A minibinder on the helical face of an ester cyclase

The surface covered by this binder lies mostly along two helices near the N-terminus of an ester cyclase from an Acidobacteriota bacterium. Alanines, leucines and an isoleucine share that face with glutamates and glutamines, and a short stretch of strand borders it. The binder is a 73-residue minibinder that meets the surface with its second and third helices. All structures and binding effects described here are computed, and none has been measured.

Target sequence: MTRELIIQGLAEHQAGFLARSPEALTATHAPNGTFESPAHGLVTGRPAILEVYQYWYKAFPDFSLHWGSAVIEAPRAAVFWKFEGTTTGPFFGEVRPGTPIRMSGAAEYTFGDEGILSVRHIFDFSAVLVSAGVLKIKPA

Starting binder sequence: SVEDLSDDQAVEAALKAVLEVIKANGGTKEIVEKVRRLFRRFLKIFKKKGLTKQLFIDAAPKIAKNLLDLQNQ

Predicted structure:
């Protein structure tokens, strides 16, 4: 894997988010690739990865990501992202509908010849559940 | 209609839609070929998933800009 191939792989994956297509996103993963996040744990293979993307787009049909610069050390890359979306469908529980959600995170990728071999997202999942009305924090 | 285009015709239509972006980023044959290669790969994904050529062409300007931003970082 070269830097150039990783840039192209990132562009293809990010195009899936720009198109808001779980199917386009899933196709950029290797057939037996892994997806890991605080929300879903570790999932393996395209059928399970498709369900992850479908779940997020049902919960936040309008969501978008904005990306910072990629840090690339082949075959790996890391990208910091900012998420914006509005609570609409269930999200690990009943949400407060119509609520704007903003969060920041990062994704660590490993690329191979067949696509994304692994991606690991890091973000404050409990904070997003509090913001969405799924979890409650005690007052200060 | 856009759906009657061949794959090559759809890729060239998407390239025409992003010419200003390509020119703003140097407009070289190398850059055009990088964008064309990306569009061919992305169209294959769209076709496998039953997505339309119109959706591909509509998304093309943002996809090309994002690629060029990654290249220029």
């Amino acid at each position: 894997m070269t830097r150039e191939l990783i840039i192209q792989g990132l562009a293809e994956h990010q195009a899936g988010f720009l198109a808001r297509s779980p199917e386009a996103l899933t196709a950029t993963h290797a057939p037996n690739g892994t997806f890991e996040s605080p929300a879903h744990g570790l999932v393996t293979g395209r059928p399970a990865i498709l369900e992850v993307y479908q779940y997020w787009y049902k919960a936040f049909p309008d969501f978008s990501l904005h990306w910072g610069s990629a840090v690339i050390e082949a075959p790996r890359a890391a990208v910091f992202w900012k998420f914006e979306g509005t609570t609409t469908g269930p999200f690990f529980g009943e949400v407060r509908p119509g609520t704007p959600i903003r969060m920041s995170g990062a994704a660590e990728y490993t690329f191979g010849d067949e696509g994304i071999l692994s991606v690991r997202h890091i973000f404050d999942f409990s904070a997003v559940l509090v913001s969405a009305g799924v979890l409650k924090i005690k007052p200060a | 209609s856009v759906e009657d285009l061949s794959d090559d015709q759809a890729v060239e239509a998407a390239l025409k839609a992003v010419l200003e972006v390509i020119k703003a980023n140097g407009g070289t044959k190398e850059i055009v070929e990088k964008v064309r290669r990306l569009f061919r790969r992305f169209l294959k994904i769209f076709k496998k998933k039953g997505l339309t050529k119109q959706l591909f062409i509509d998304a093309a300007p943002k996809i090309a800009k994002n690629l060029l931003d990654l290249q220029n970082q």

In the starting model, the binder's helix 2 runs from K34, which forms a salt bridge with target E4, to K49, which rests against target E23. Helix 3 lies alongside it, touching target L10, A11, Q14 and A15. Every edit below is to the binder, and each mutant is made from and compared with the current lead, meaning the best design up to that point.

Mutant 1. With A59L, in helix 3, predicted binding improves greatly over the starting design. The alanine has no steady contact with the target, whereas the leucine reaches target L18 and A19. The longer nonpolar side chain probably fills a gap and shields these hydrophobic residues from water. Elsewhere, binder K34 and L38 gain backbone hydrogen bonds to target Q8, while binder N66 and Q71 lose their hydrogen bonds to target Q14 and E4, respectively. This mutant becomes the current lead.

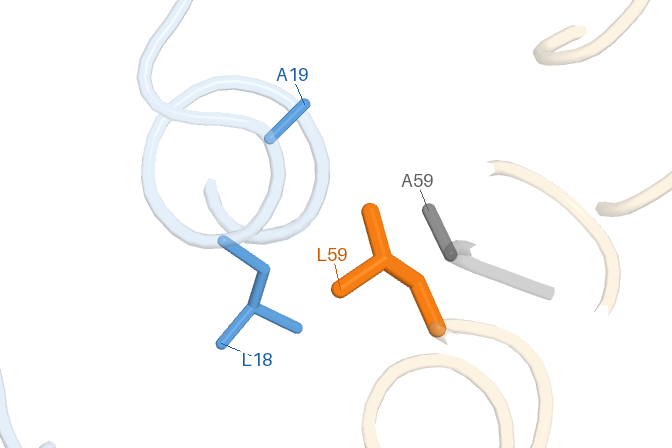
A59L is shown beside target L18 and A19, with the old side chain in gray, the new one in orange and the target's residues in blue. The close-ups each come from a single predicted structure, whose polar contacts are dashed; a bond that most other predictions lack is treated as absent in the text.

Mutant 2. For L59F, at the same position, the prediction is much weaker binding than for the current lead. Leucine sits against target L18 and A19, but with phenylalanine the binder cannot be placed reliably, so there are no new contacts to read. Taken with the alanine result, this suggests a space of limited size, which a methyl group underfills and a rigid aromatic ring fits poorly. L59 stays.

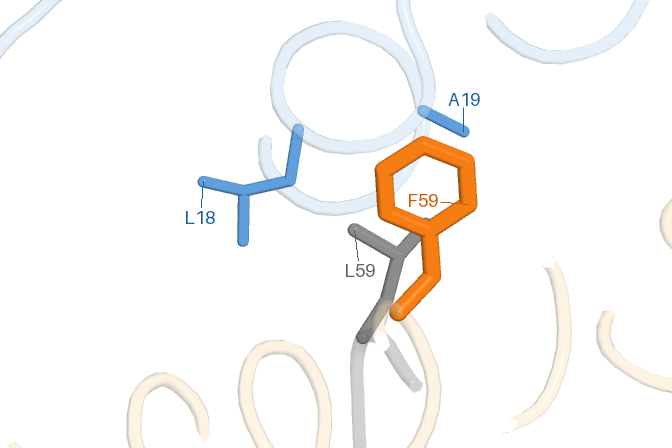
L59F is shown with target L18 and A19.

Mutant 3. The binder is changed by I45N, in helix 2, and a large loss of predicted binding follows. Isoleucine lies across target E12, A24 and A27, whereas asparagine makes only a hydrogen bond to E12. The backbone hydrogen bonds to target Q8 also disappear. Alanine side chains offer an amide nothing to pair with, so the new polar contact is probably poor payment for the lost nonpolar packing. The current lead keeps I45.

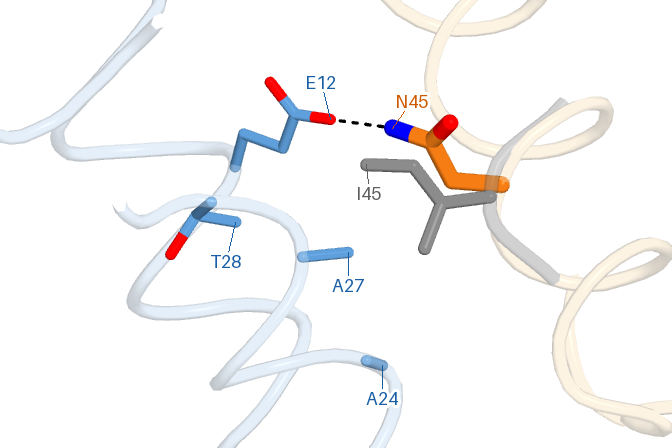
I45N is shown among target E12, A24, A27 and T28.

Mutant 4. Next is F46Y, in helix 2; relative to the current lead, modelled binding deteriorates sharply. Phenylalanine rests on target A19, and the tyrosine mutant yields no trustworthy arrangement of the complex. The side chains differ only by a hydroxyl group, which is costly to bury without a hydrogen-bond partner. That cost, or simple crowding, may explain the result, though no contacts are available to confirm either. F46 is retained.

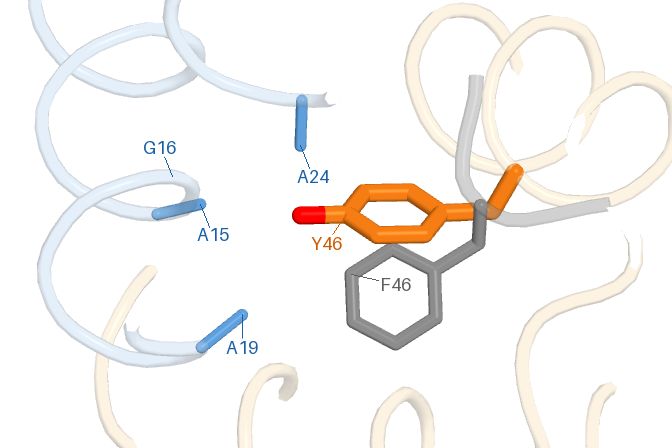
F46Y is laid onto the earlier design's pose, with target A15, G16, A19 and A24 drawn.

Mutant 5. Predicted engagement of the target by the R37W mutant falls steeply. In the current lead, this helix 2 arginine only grazes target Q8, and with tryptophan the binder's position becomes uncertain. So light a contact does not explain so large a loss. A bulky indole may be hard to accommodate here, a reminder that a position with little contact can still restrict what is put there. The edit is dropped.

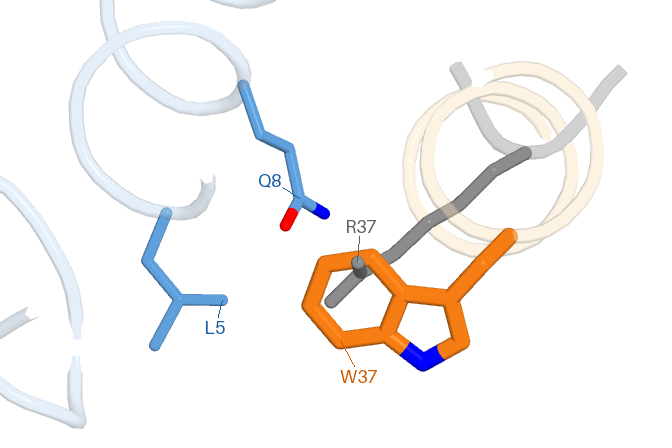
R37W is shown near target L5 and Q8.

Mutant 6. K49A, toward the end of helix 2, moves predicted binding upward. Lysine leans on target E23, while alanine keeps that contact and also meets target A24. A lysine beside a glutamate may look worth keeping, but this pair forms no salt bridge in the model. Alanine plausibly fits more closely, favors the helix and has no flexible chain to immobilize on binding. The current lead now carries A59L/K49A.

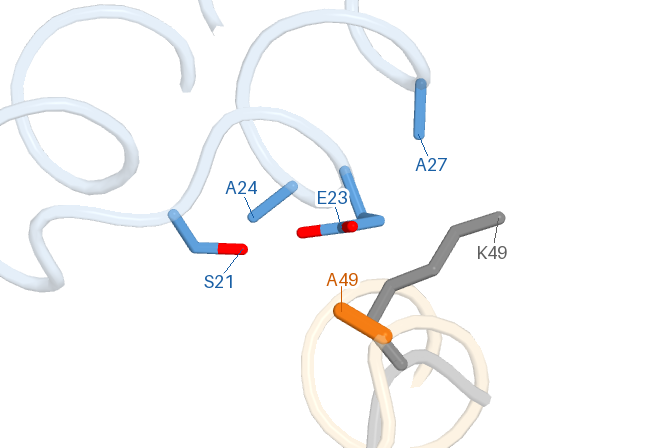
K49A is shown with target S21, E23, A24 and A27.

Mutant 7. With Q71L, near the end of helix 3, predicted binding is essentially unaffected. Both glutamine and leucine touch target I7, and binder Q73 loses a backbone hydrogen bond to target R3. Leucine is a natural partner for isoleucine, but it reaches no additional target residue, which may be why the added hydrophobicity brings no clear benefit. The current lead keeps Q71.

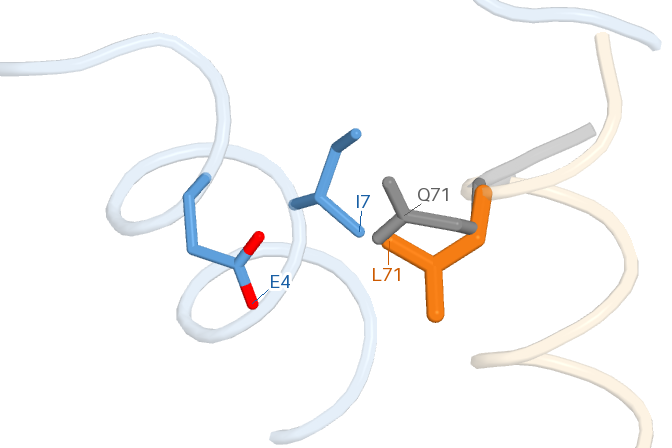
Q71L is shown beside target E4 and I7.

Mutant 8. For K34I, in helix 2, the prediction is binding about level with the current lead. Lysine lies against target E4 and forms a salt bridge with it. Isoleucine gives up that pairing but preserves the backbone hydrogen bond to target Q8. Salt bridges at the rim of an interface often contribute little because water solvates the separated charges well, and that may be the case here. The edit is not carried forward.

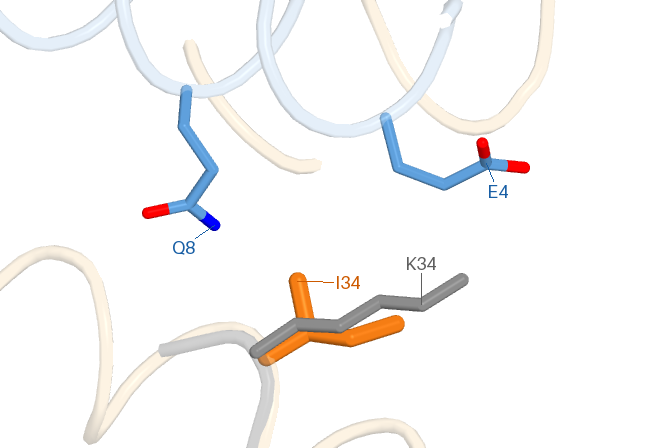
K34I is shown with target E4 and Q8.

Mutant 9. The binder is changed by L51V, in the loop between helices 2 and 3, and its predicted binding is impaired. Either side chain merely brushes target A19 and S21, so the local contacts do not explain the loss. Farther away, binder K34 and L38 lose their backbone hydrogen bonds to target Q8, and binder F42 shifts from target G16 toward A11 and E12. The shorter, beta-branched valine may alter the loop and thus how the helices sit. L51 stays.

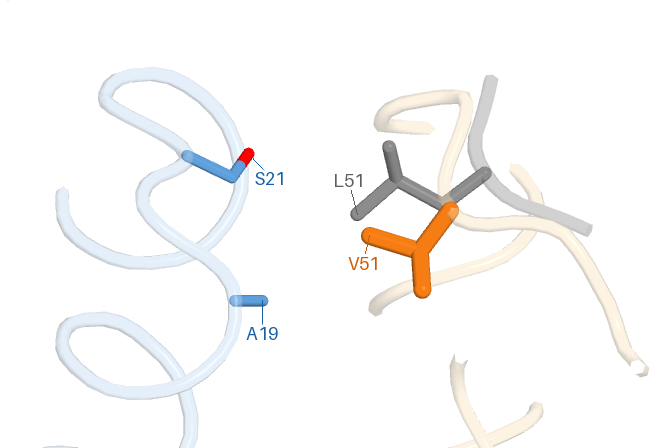
L51V is shown near target A19 and S21.

Mutant 10. Next is R37H, in helix 2; relative to the current lead, computed binding is little changed. Arginine contacts target Q8 in this lead, and histidine does the same. The position therefore seems to need neither arginine's length nor its full positive charge. Since a small ring is tolerated, the trouble with tryptophan more likely comes from its bulk or hydrophobicity. R37 remains.

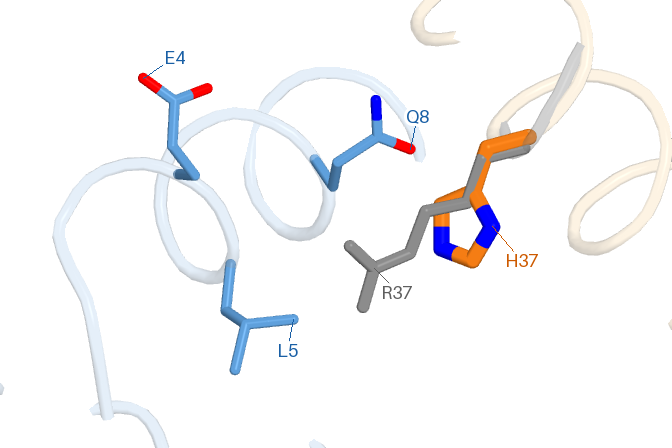
R37H is shown with target E4, L5 and Q8.

Mutant 11. Modelled engagement of the target by the L70A mutant weakens greatly. From the end of helix 3, leucine nestles among target I7, L10 and A11, while alanine reaches only I7. The backbone hydrogen bonds to target Q8 are lost too. The leucine appears to anchor this end of the binder on a hydrophobic patch that a methyl group cannot cover. The current lead keeps L70.

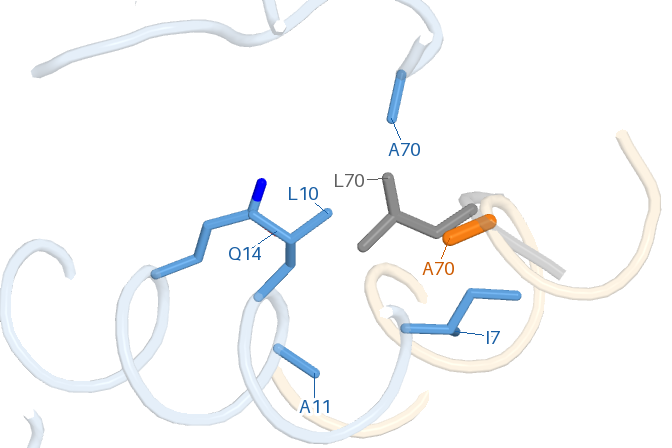
L70A is shown among target I7, L10, A11, Q14 and A70.

Mutant 12. F42V, in the middle of helix 2, sends predicted binding upward. Phenylalanine lies over target A15 and G16, whereas valine contacts E12 and A15. Its neighbors gain as well: binder R41 now presses against target Q8 and E12, and binder I45 extends to target T28. The ring may have held the helix slightly off the surface, with the smaller valine letting it settle. The current lead becomes A59L/K49A/F42V.

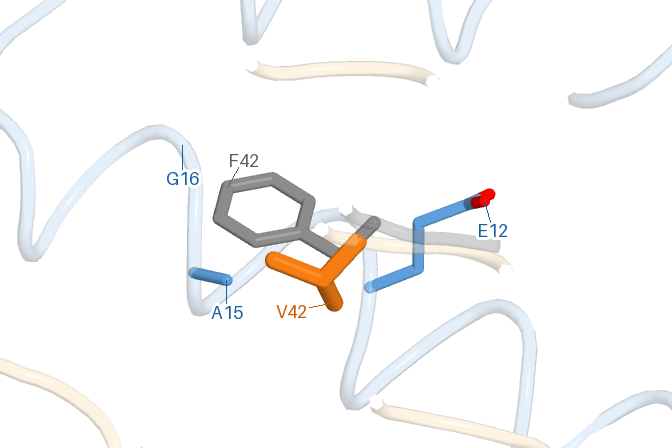
F42V is shown with target E12, A15 and G16.

Mutant 13. With L38S, in helix 2, expected binding stays about the same. Leucine touches target Q8, A11 and E12 and makes a backbone hydrogen bond to Q8, while serine has only a hydrogen bond to Q8. The salt bridge from binder K34 to target E4 also goes. The contacts do not readily explain this tolerance, although serine's hydrogen bond may offset some lost packing. The edit is not kept.

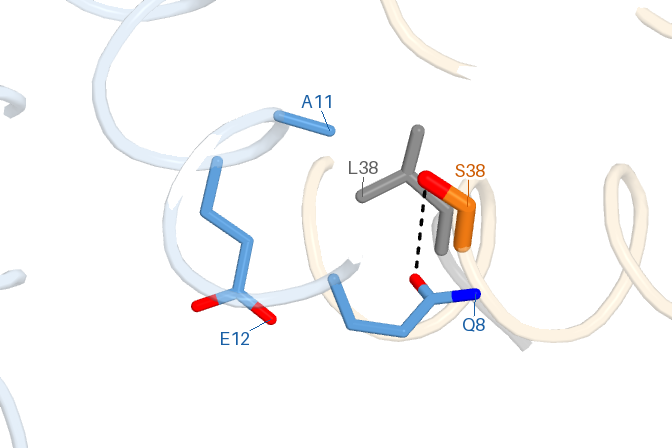
L38S is shown beside target Q8, A11 and E12.

Mutant 14. For R37K, the prediction is no real change from the current lead. Lysine rests against target Q8 just as arginine does. Both are long, flexible and positively charged, so the result fits the idea that this helix 2 position makes no special use of the guanidinium group. The current lead is unchanged.

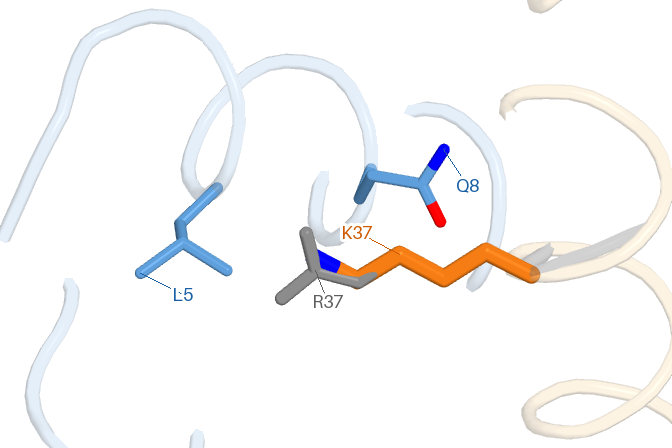
R37K is shown near target L5 and Q8.

Mutant 15. The binder is changed by Q71L again, now with V42 present, and no net effect on binding is predicted. In this lead, glutamine hydrogen-bonds to target E4 and touches I7, and leucine keeps only the I7 contact. Binder K34 also loses its salt bridge to target E4, and binder L67 loses touch with target I7. The polar links to E4 again appear dispensable. Q71 stays.

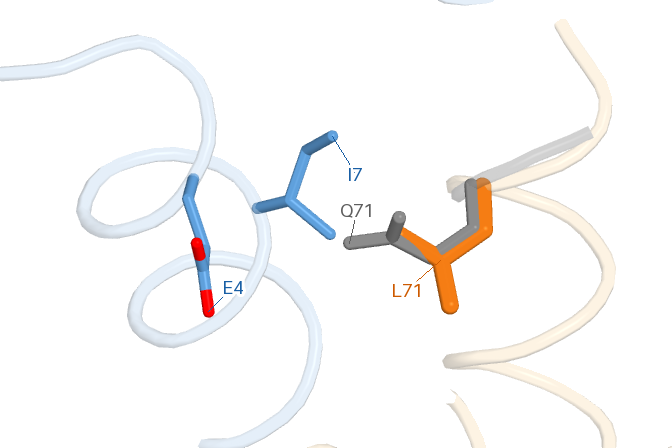
Q71L is shown with target E4 and I7.

Mutant 16. Next is L67F, in helix 3; relative to the current lead, modelled binding holds roughly steady. Leucine contacts target I7 and A11, and phenylalanine adds Q8. Meanwhile, binder K34 loses its packing against target E4 and its backbone hydrogen bond to Q8, and binder R37 parts from target Q8. The ring seems to fit, with its gain perhaps balanced by these losses on the neighboring helix. L67 is retained.

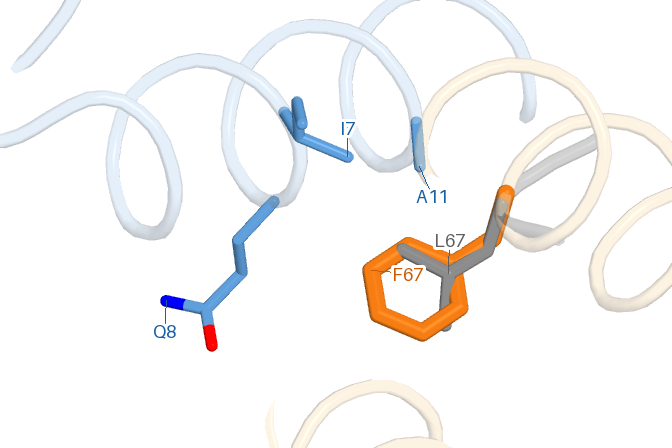
L67F is shown among target I7, Q8 and A11.

Mutant 17. Predicted engagement of the target by the Q71I mutant persists at about the same level. Glutamine's hydrogen bond to target E4 is gone, isoleucine only skims target I7, and binder K34 no longer pairs with target E4. As with leucine, a nonpolar residue here offers no evident advantage, which suggests that this end-of-helix side chain bears little of the load. The edit is set aside.

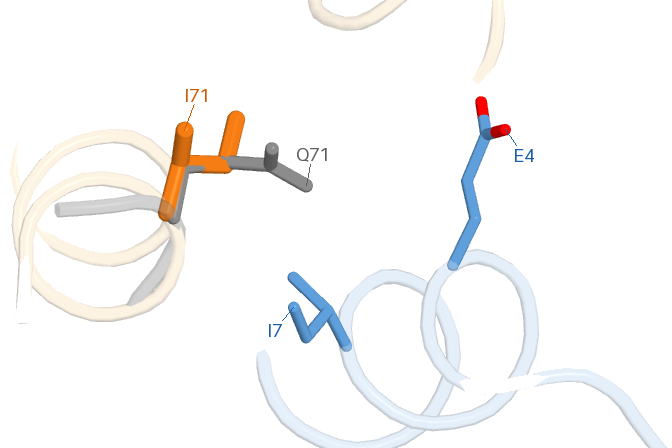
Q71I is shown beside target E4 and I7.

Mutant 18. L38F, in helix 2, moves predicted binding in neither direction to any clear degree. Phenylalanine covers target Q8, A11 and E12 as leucine does, although the backbone hydrogen bonds from binder positions 34 and 38 to target Q8 are lost. With serine, leucine and phenylalanine all faring alike, this position appears permissive in both size and polarity. The current lead keeps L38.

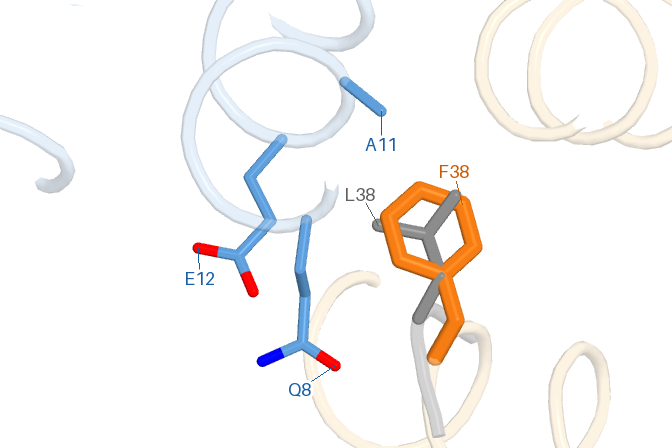
L38F is shown with target Q8, A11 and E12.

The best design overall is mutant 12, which carries F42V/K49A/A59L. It is predicted to bind far better than the starting design, and its interface is modelled with confidence.

Final binder sequence: SVEDLSDDQAVEAALKAVLEVIKANGGTKEIVEKVRRLFRRVLKIFKKAGLTKQLFIDLAPKIAKNLLDLQNQ

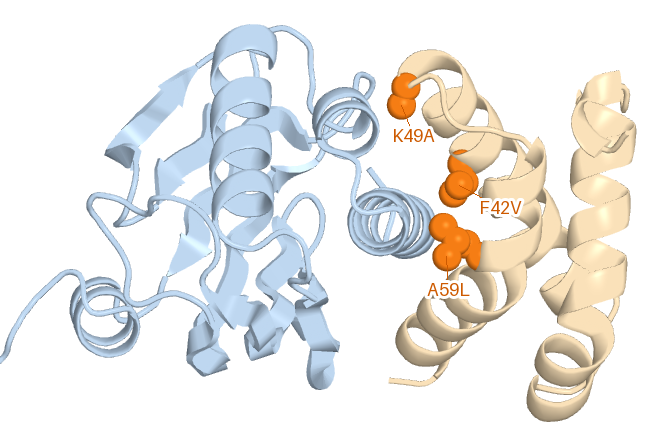
The whole final complex is shown with the target in pale blue, the binder in pale orange and the side chains that differ from the start as orange spheres.

On this target, the predictions favor nonpolar side chains sized to the surface beneath them. The binder positions that appear to carry the interface are L59 against target L18 and A19, F46 against A15 and A19, I45 across E12, A24, A27 and T28, and L70 on I7, L10 and A11. Smaller residues are favored where binder helix 2 passes close to target A15 and A24, with valine preferred to phenylalanine at position 42 and alanine to lysine at 49. In the binder's loop, leucine is preferred to valine at 51.

Binder positions 34, 38, 67 and 71 accept the replacements tried without clear predicted gain or loss, and position 37 accepts arginine, lysine or histidine. The changes to avoid in the binder are a large aromatic residue at 59 or 37, a polar group at 45 or 46, and a cut to alanine at 59 or 70. Overall, the predictions reward a close hydrophobic fit along the target's helices more than polar links to target E4 at the rim.